Our target is pathogenesis-related protein 1, a plant protein, with this sequence: MAPQNAARAANRMPPLVWDERLAHYAQWYANQRREDCALRHSNGPYGENIFWGGGDGWIPADAVAAWVSESKWYNYWSNSCAGGQECGHYTQIVWSSTKRVGCARVVCDGGKGVFMTCNYDPPGNFIEERPY

We start from this 90-residue minibinder: SFNPMIRLRAFFSNNQVGEKEMPYVKKMIKFLKEQKDKIENFSEKDLDELLEMISDFIDKLKKYGIEGISKKDLEKLLEKLLKFIEKKNQ

In silico complex, binder last:
Amino acid sequence: MAPQNAARAANRMPPLVWDERLAHYAQWYANQRREDCALRHSNGPYGENIFWGGGDGWIPADAVAAWVSESKWYNYWSNSCAGGQECGHYTQIVWSSTKRVGCARVVCDGGKGVFMTCNYDPPGNFIEERPY
Amino acid sequence: SFNPMIRLRAFFSNNQVGEKEMPYVKKMIKFLKEQKDKIENFSEKDLDELLEMISDFIDKLKKYGIEGISKKDLEKLLEKLLKFIEKKNQ
């Protein structure tokens, strides 16, 4: 949570609060991905950031750093992302109306990597809306 | 509590496409809004099946772009979705 809330504070957003219901949802979904480690969304009612890395050494801070680093490609004034890049992980983290977060991590079967997911409520990233 | 329209909104927020592909997604959203009353009757399982079909299409749209996925392909998806929705409301 600390790295996500540091990014929010930099944009004058209130901090996210850890939510055990969201964490349990994230754990359930991460367990679903354990066999294939596929980078796929759960299609539930929450905002969602997902991460995959090869090997077994990836920690939650690595996922959050990757997501937050997207800020370098995000242009607030045009509400757009530099061509060829993704910014949606960052914009979800700093989404002004999002209040709660819960996350989970699994090491996948057969050396397929590490899968991590965070869920956000209320969800952010509404099409054509700005995060802040 | 279960709300299919909330799940649809979250789904598209999480599965965004590039600028060239956005008209396809907007057409899908318009179609689903027209079916709102029928979709609100869905069980969680019915909605999961609906979203899986849409997710498969979006994955292909992301991979192949509009050069590989035609407007005819989108129309075929919407016909499939309509038949599925009507079957679940019988």

The site is mostly loops. The binder's first helix lies across two stretches of the target, one running from His41 through Pro45 into a strand at Gly47 and Glu48, the other carrying Asn125 and Phe126. From that helix, binder Asn14 hydrogen bonds to the target backbone at Tyr46 and Glu48.

All the structures and binding outcomes here are computed predictions, not measurements. We compare each variant with the parent sequence, meaning the best design up to that point.

## Variant 1: Leu50

We begin in the binder's third helix with Leu50 to Phe, and the prediction is essentially unchanged. Neither side chain keeps up a contact with the target, so the aromatic ring presumably has nothing to add. Leu50 stays.

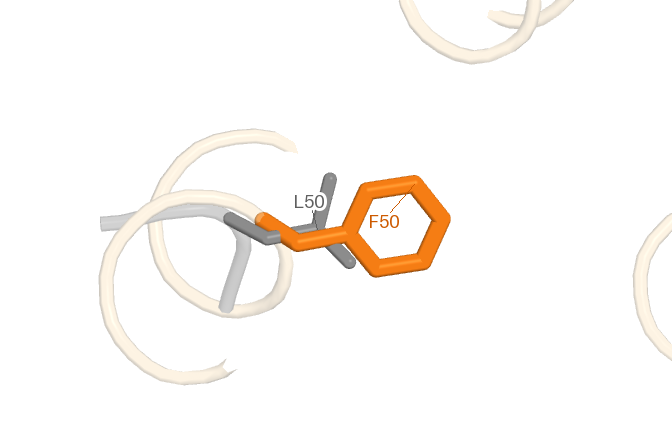
Leu50 to Phe, with the old side chain gray and the new one orange; target residues, blue in these close-ups, are too distant to appear here. Here and below, any dashes link polar atoms that lie close in one sampled model; some don't hold up in repeat predictions, and the text doesn't count them.

## Variant 2: Ala10 and Phe11

Ala10 to Lys and Phe11 to Val, together in the first helix, are strongly disfavored by the calculation. In the parent sequence, Ala10 rests against target Pro45 and Phe11 against target Asn43. The variant cannot be placed reliably on the target. A long, charged lysine may fit poorly against a proline ring, but we can't separate that from the loss of the phenylalanine. We keep neither mutation.

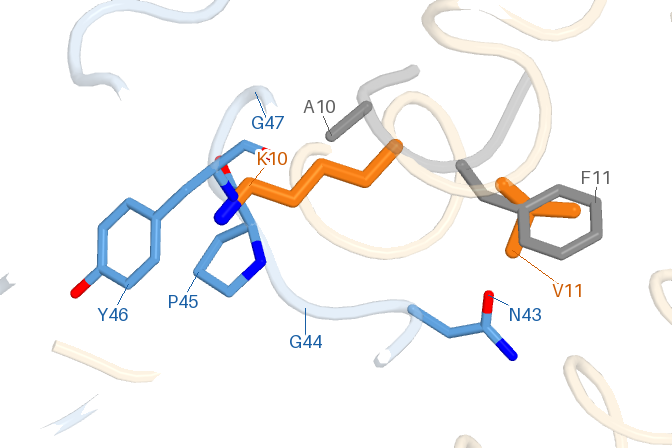
Ala10 to Lys and Phe11 to Val, overlaid on the parent's pose beside target Asn43 through Gly47.

## Variant 3: Asn15

In the loop after the first helix, Asn15 to Lys comes out level. The asparagine only grazes target His41 and Asn43, whereas lysine hydrogen bonds to Asn43. Its neighbors gain contacts too, but binder Gln16 loses its hydrogen bond to the backbone of target Asn125. Gains and losses may cancel, and the parent sequence stands.

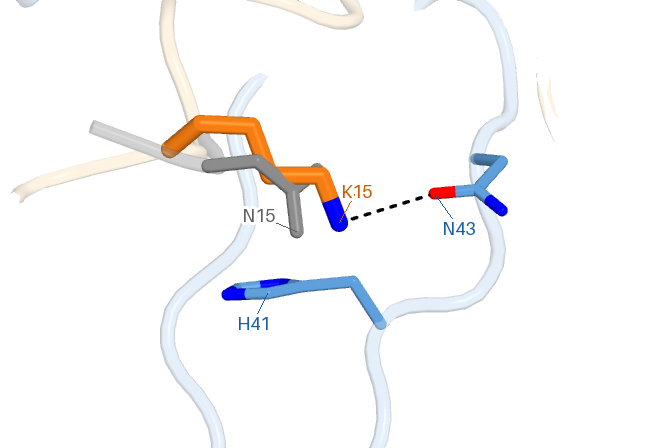
Asn15 to Lys, with target His41 and Asn43.

## Variant 4: Arg7

Arg7 to Glu, in the first helix, comes out behind in the prediction. The arginine lies against target Pro45 and hydrogen bonds to the backbone of Asn43. Glutamate is shorter, and its side chain cannot donate a hydrogen bond, which may be the trouble, though the variant's placement is too uncertain to tell. We retain Arg7.

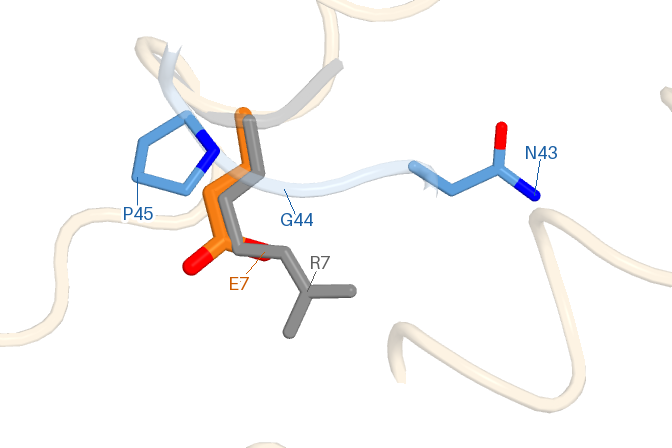
Arg7 to Glu, beside target Asn43, Gly44 and Pro45.

## Variant 5: Ser13 and Asn15

Next we pair Ser13 to Ala, in the first helix, with Asn15 to His, in the loop, and the calculation favors the result. Position 13 gives up a hydrogen bond to the backbone of target Asn125, but alanine sits against both Asn125 and Phe126. Histidine settles against target His41, which asparagine only brushed, and a salt bridge appears between binder Asp59 and target Arg40.

Better packing plausibly outweighs the lost bond, although we can't credit either mutation alone. Both go into the new parent sequence.

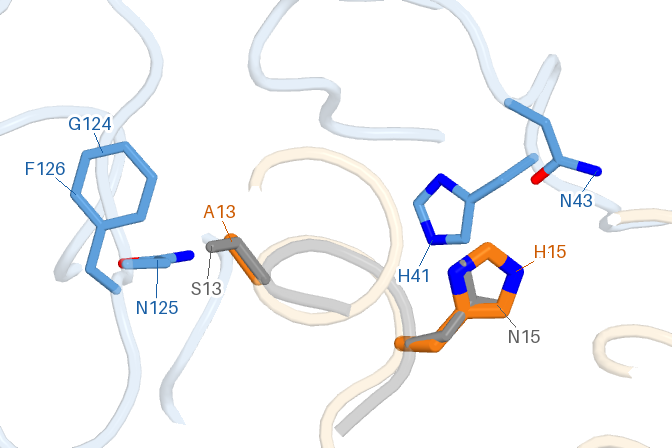
Ser13 to Ala and Asn15 to His, among target His41, Asn43, Gly124, Asn125 and Phe126.

## Variant 6: Ala10

Ala10 to Gly is disfavored by the calculation. In the current parent sequence, this first-helix alanine nestles against target Pro45 and Pro123; glycine manages only a glancing contact with Phe126. Removing the methyl group probably leaves a gap, and glycine may also loosen the helix. We set it aside.

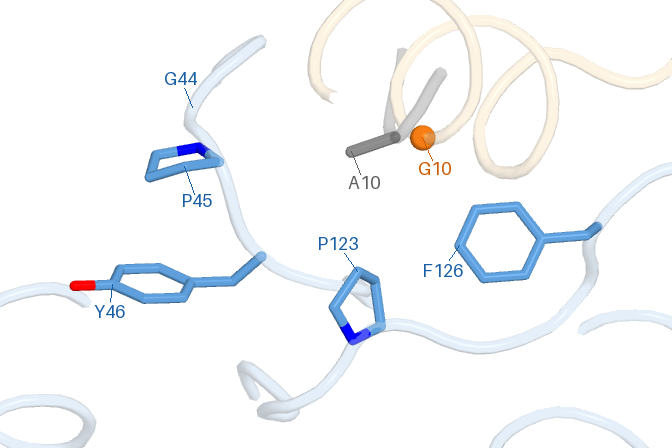
Ala10 to Gly, facing target Pro45, Pro123 and Phe126.

## Variant 7: Asp59

Over in the third helix, Asp59 to Ile comes out ahead in the prediction. The salt bridge to target Arg40 gives way to packing against that same residue. Remember that arginine has a hydrocarbon stem as well as a charged tip, and covering it may be worth more than an exposed ion pair. Binder Gln16 also gains packing with target Asn125, and binder Glu52 a hydrogen bond to target Asn43. We carry Ile59 forward.

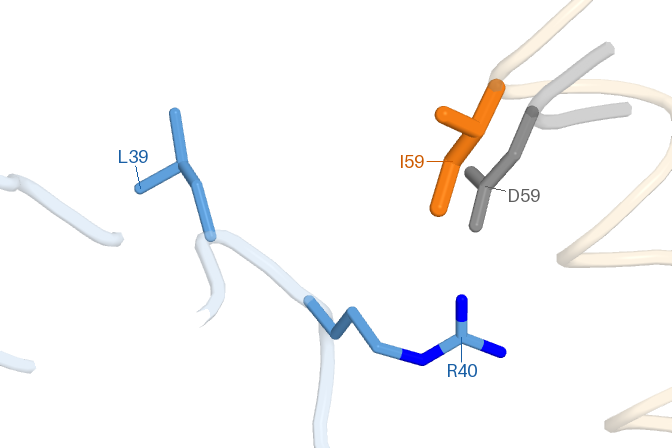
Asp59 to Ile, next to target Leu39 and Arg40.

## Variant 8: Ala10

Back in the first helix, Ala10 to Val is favored by the calculation. Alanine in this parent sequence reaches only target Pro45, while valine reaches Pro45, Pro123 and Phe126. Those rings offer a nonpolar surface, and valine seems to fill the space between them better, which fits what we saw with glycine. Binder Gln16 loses its packing with target Asn125, but Val10 joins the parent sequence.

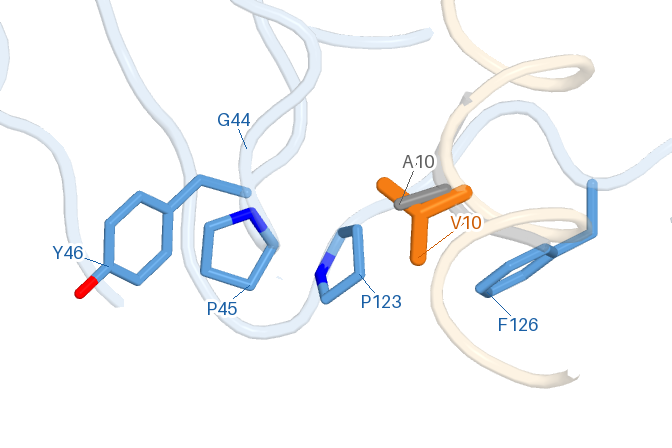
Ala10 to Val, with target Pro45, Tyr46, Pro123 and Phe126.

## Variant 9: Gln16

Gln16 to Tyr, in the loop, makes little difference to the prediction. Glutamine's hydrogen bond to the backbone of target Asn125 is exchanged for packing against target Glu86, and binder Val10 picks up target Tyr46. It looks like an even trade, and Gln16 remains.

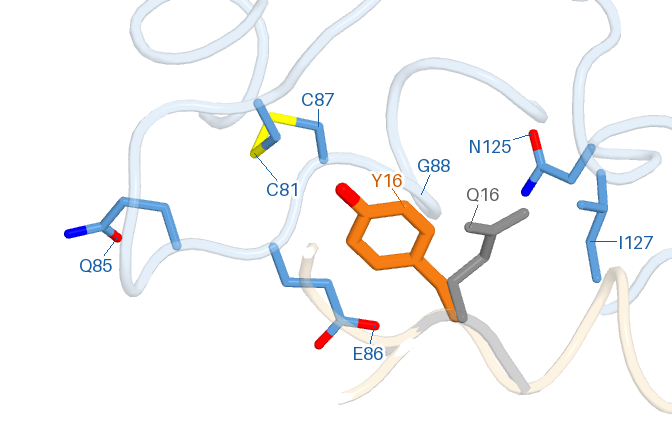
Gln16 to Tyr, near target Glu86, Gly88, Asn125 and Ile127.

## Variant 10: Val10 and Phe11

With Val10 to Ile and Phe11 to Leu, both in the first helix, the calculation gives roughly a tie. Isoleucine meets the same target residues as valine, Pro45, Pro123 and Phe126, and leucine takes over phenylalanine's contact with target Asn43. These conservative swaps appear to do the same job, and neither is adopted.

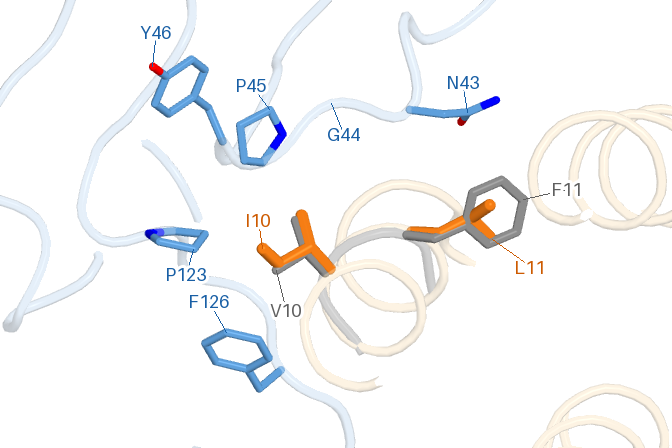
Val10 to Ile and Phe11 to Leu, beside target Asn43, Pro45, Pro123 and Phe126.

## Variant 11: Gln16

Gln16 to Pro is neither favored nor disfavored. The hydrogen bond to the backbone of target Asn125 disappears, and proline just skims target Glu86 and Gly88. Taken with the tyrosine result, this suggests that the loop position adds little to predicted binding. The parent sequence is unchanged.

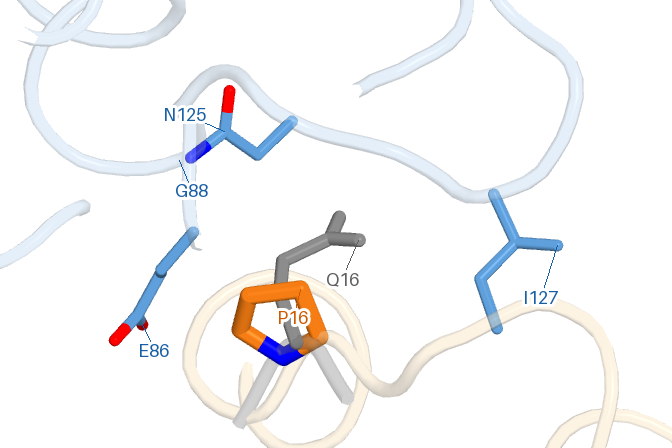
Gln16 to Pro, with target Glu86, Gly88, Asn125 and Ile127.

## Variant 12: Val10 and Ala13

Now take Val10 to Lys with Ala13 to Arg: this variant comes out far behind in the prediction. In the parent's first helix, Val10 lies against target Pro45, Pro123 and Phe126, and Ala13 against Asn125 and Phe126. No trustworthy arrangement emerges for the variant. Long, charged side chains are probably hard to accommodate in these close-packed spots, but lysine at position 10 again comes with a second mutation, so we can't assign the blame. Both are dropped.

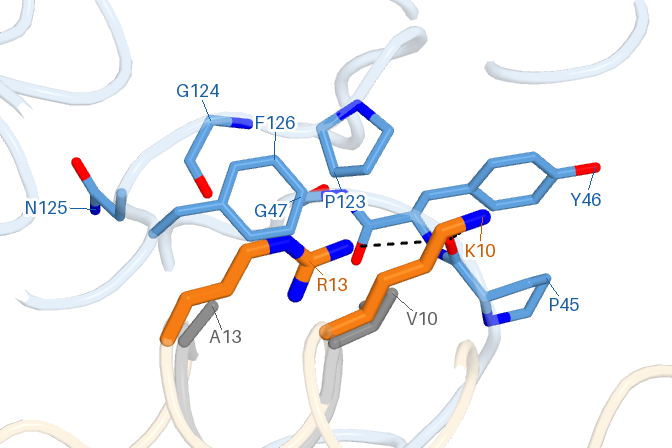
Val10 to Lys and Ala13 to Arg, near target Pro45, Pro123, Asn125 and Phe126.

## Variant 13: Pro4

Early in the first helix, Pro4 to Ala leaves the prediction about where it was. Neither residue has a lasting contact with the target. Binder His15 gains a hydrogen bond to target Asn43 without evident benefit, and we keep Pro4.

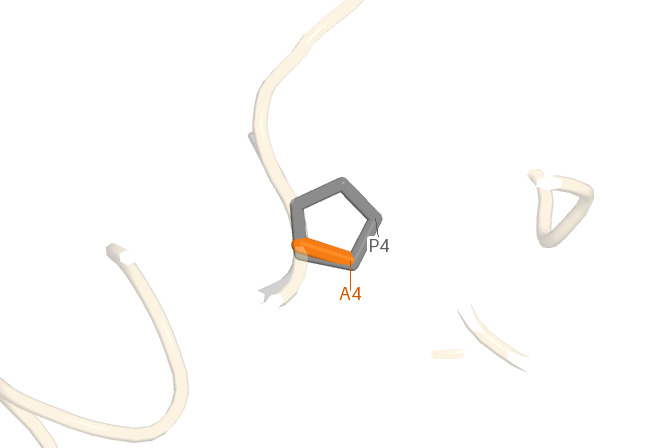
Pro4 to Ala, with no target residue near enough to be drawn.

## Variant 14: Glu52

Glu52 to Asp, in the third helix, comes out even with the parent sequence. Both acids form a salt bridge with target Arg40, so charge may matter more here than length. Aspartate adds a hydrogen bond to target Asn43, and binder Val10 gains contact with target Tyr46, but the outcome doesn't reflect these additions. Glu52 stays.

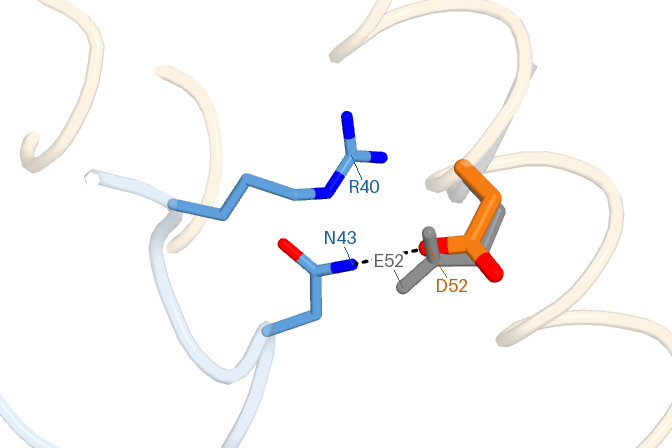
Glu52 to Asp, with target Arg40 and Asn43.

## Variant 15: Arg9

The calculation is largely indifferent to Arg9 to Glu, a charge reversal in the first helix. The salt bridge with target Glu129 is lost, while glutamate still leans on target Phe126 as arginine did. That ion pair apparently contributes little. We stay with Arg9.

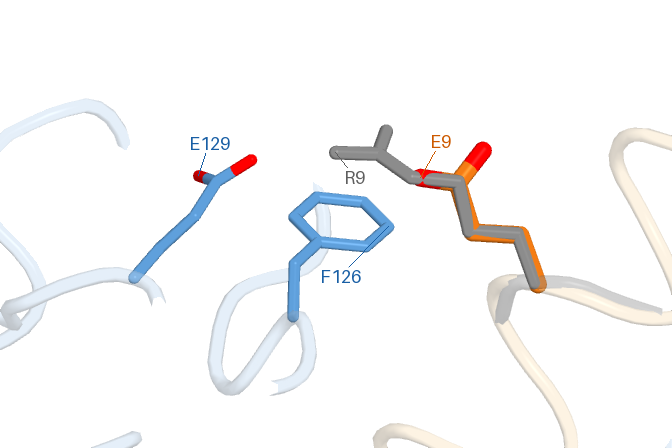
Arg9 to Glu, beside target Phe126 and Glu129.

## Variant 16: Phe11

Phe11 to Leu, this time alone, comes out on a par with the parent sequence. Either side chain reaches from the first helix to target Asn43, so the contact doesn't seem to need an aromatic ring. Phe11 is retained.

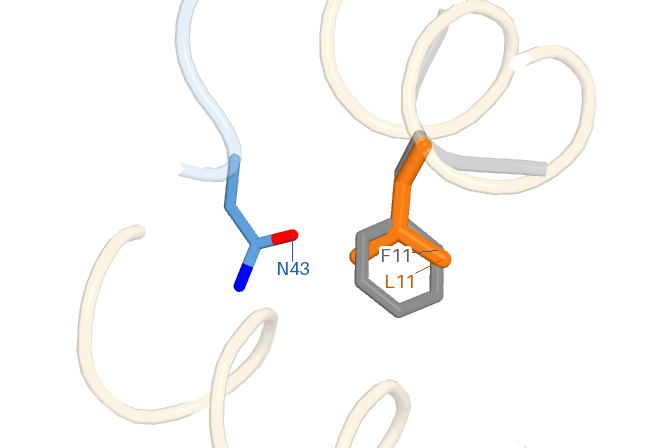
Phe11 to Leu, next to target Asn43.

## What this target wants

The best design overall combines Ala10 to Val, Ser13 to Ala, Asn15 to His and Asp59 to Ile, and it comes out far ahead of the start, with a confidently predicted interface.

Here is its sequence: SFNPMIRLRVFFANHQVGEKEMPYVKKMIKFLKEQKDKIENFSEKDLDELLEMISDFIIKLKKYGIEGISKKDLEKLLEKLLKFIEKKNQ

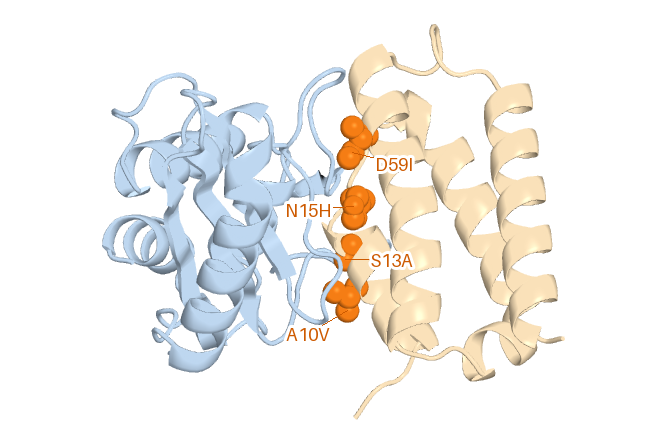
The whole final complex, with the target pale blue, the binder pale orange and the side chains that differ from the start as orange spheres.

So what should you take away? The predictions favor a first helix that fits closely against the target's loops. At binder position 10, they favor a branched, nonpolar side chain against target Pro45, Pro123 and Phe126, with valine and isoleucine doing about equally well. They favor binder Ala13 and His15 as a pair, the small alanine against target Asn125 and Phe126 and the histidine ring against His41. Binder Arg7 lies along target Gly44 and Pro45, and position 11 accepts phenylalanine or leucine. Binder Asn14 hydrogen bonds to the target backbone in both the starting and final designs, though no variant tests it.

On the third helix, the predictions favor isoleucine over aspartate at position 59, against target Arg40, while binder Glu52 and Asp56 pair with that arginine's charge. Binder positions 4, 9, 16 and 50 tolerate the mutations tried, and an added hydrogen bond is no guarantee of better predicted binding.

The things to avoid, by these calculations, are glycine at position 10, glutamate at position 7 and, on the evidence of paired mutations only, long, charged side chains at positions 10 and 13.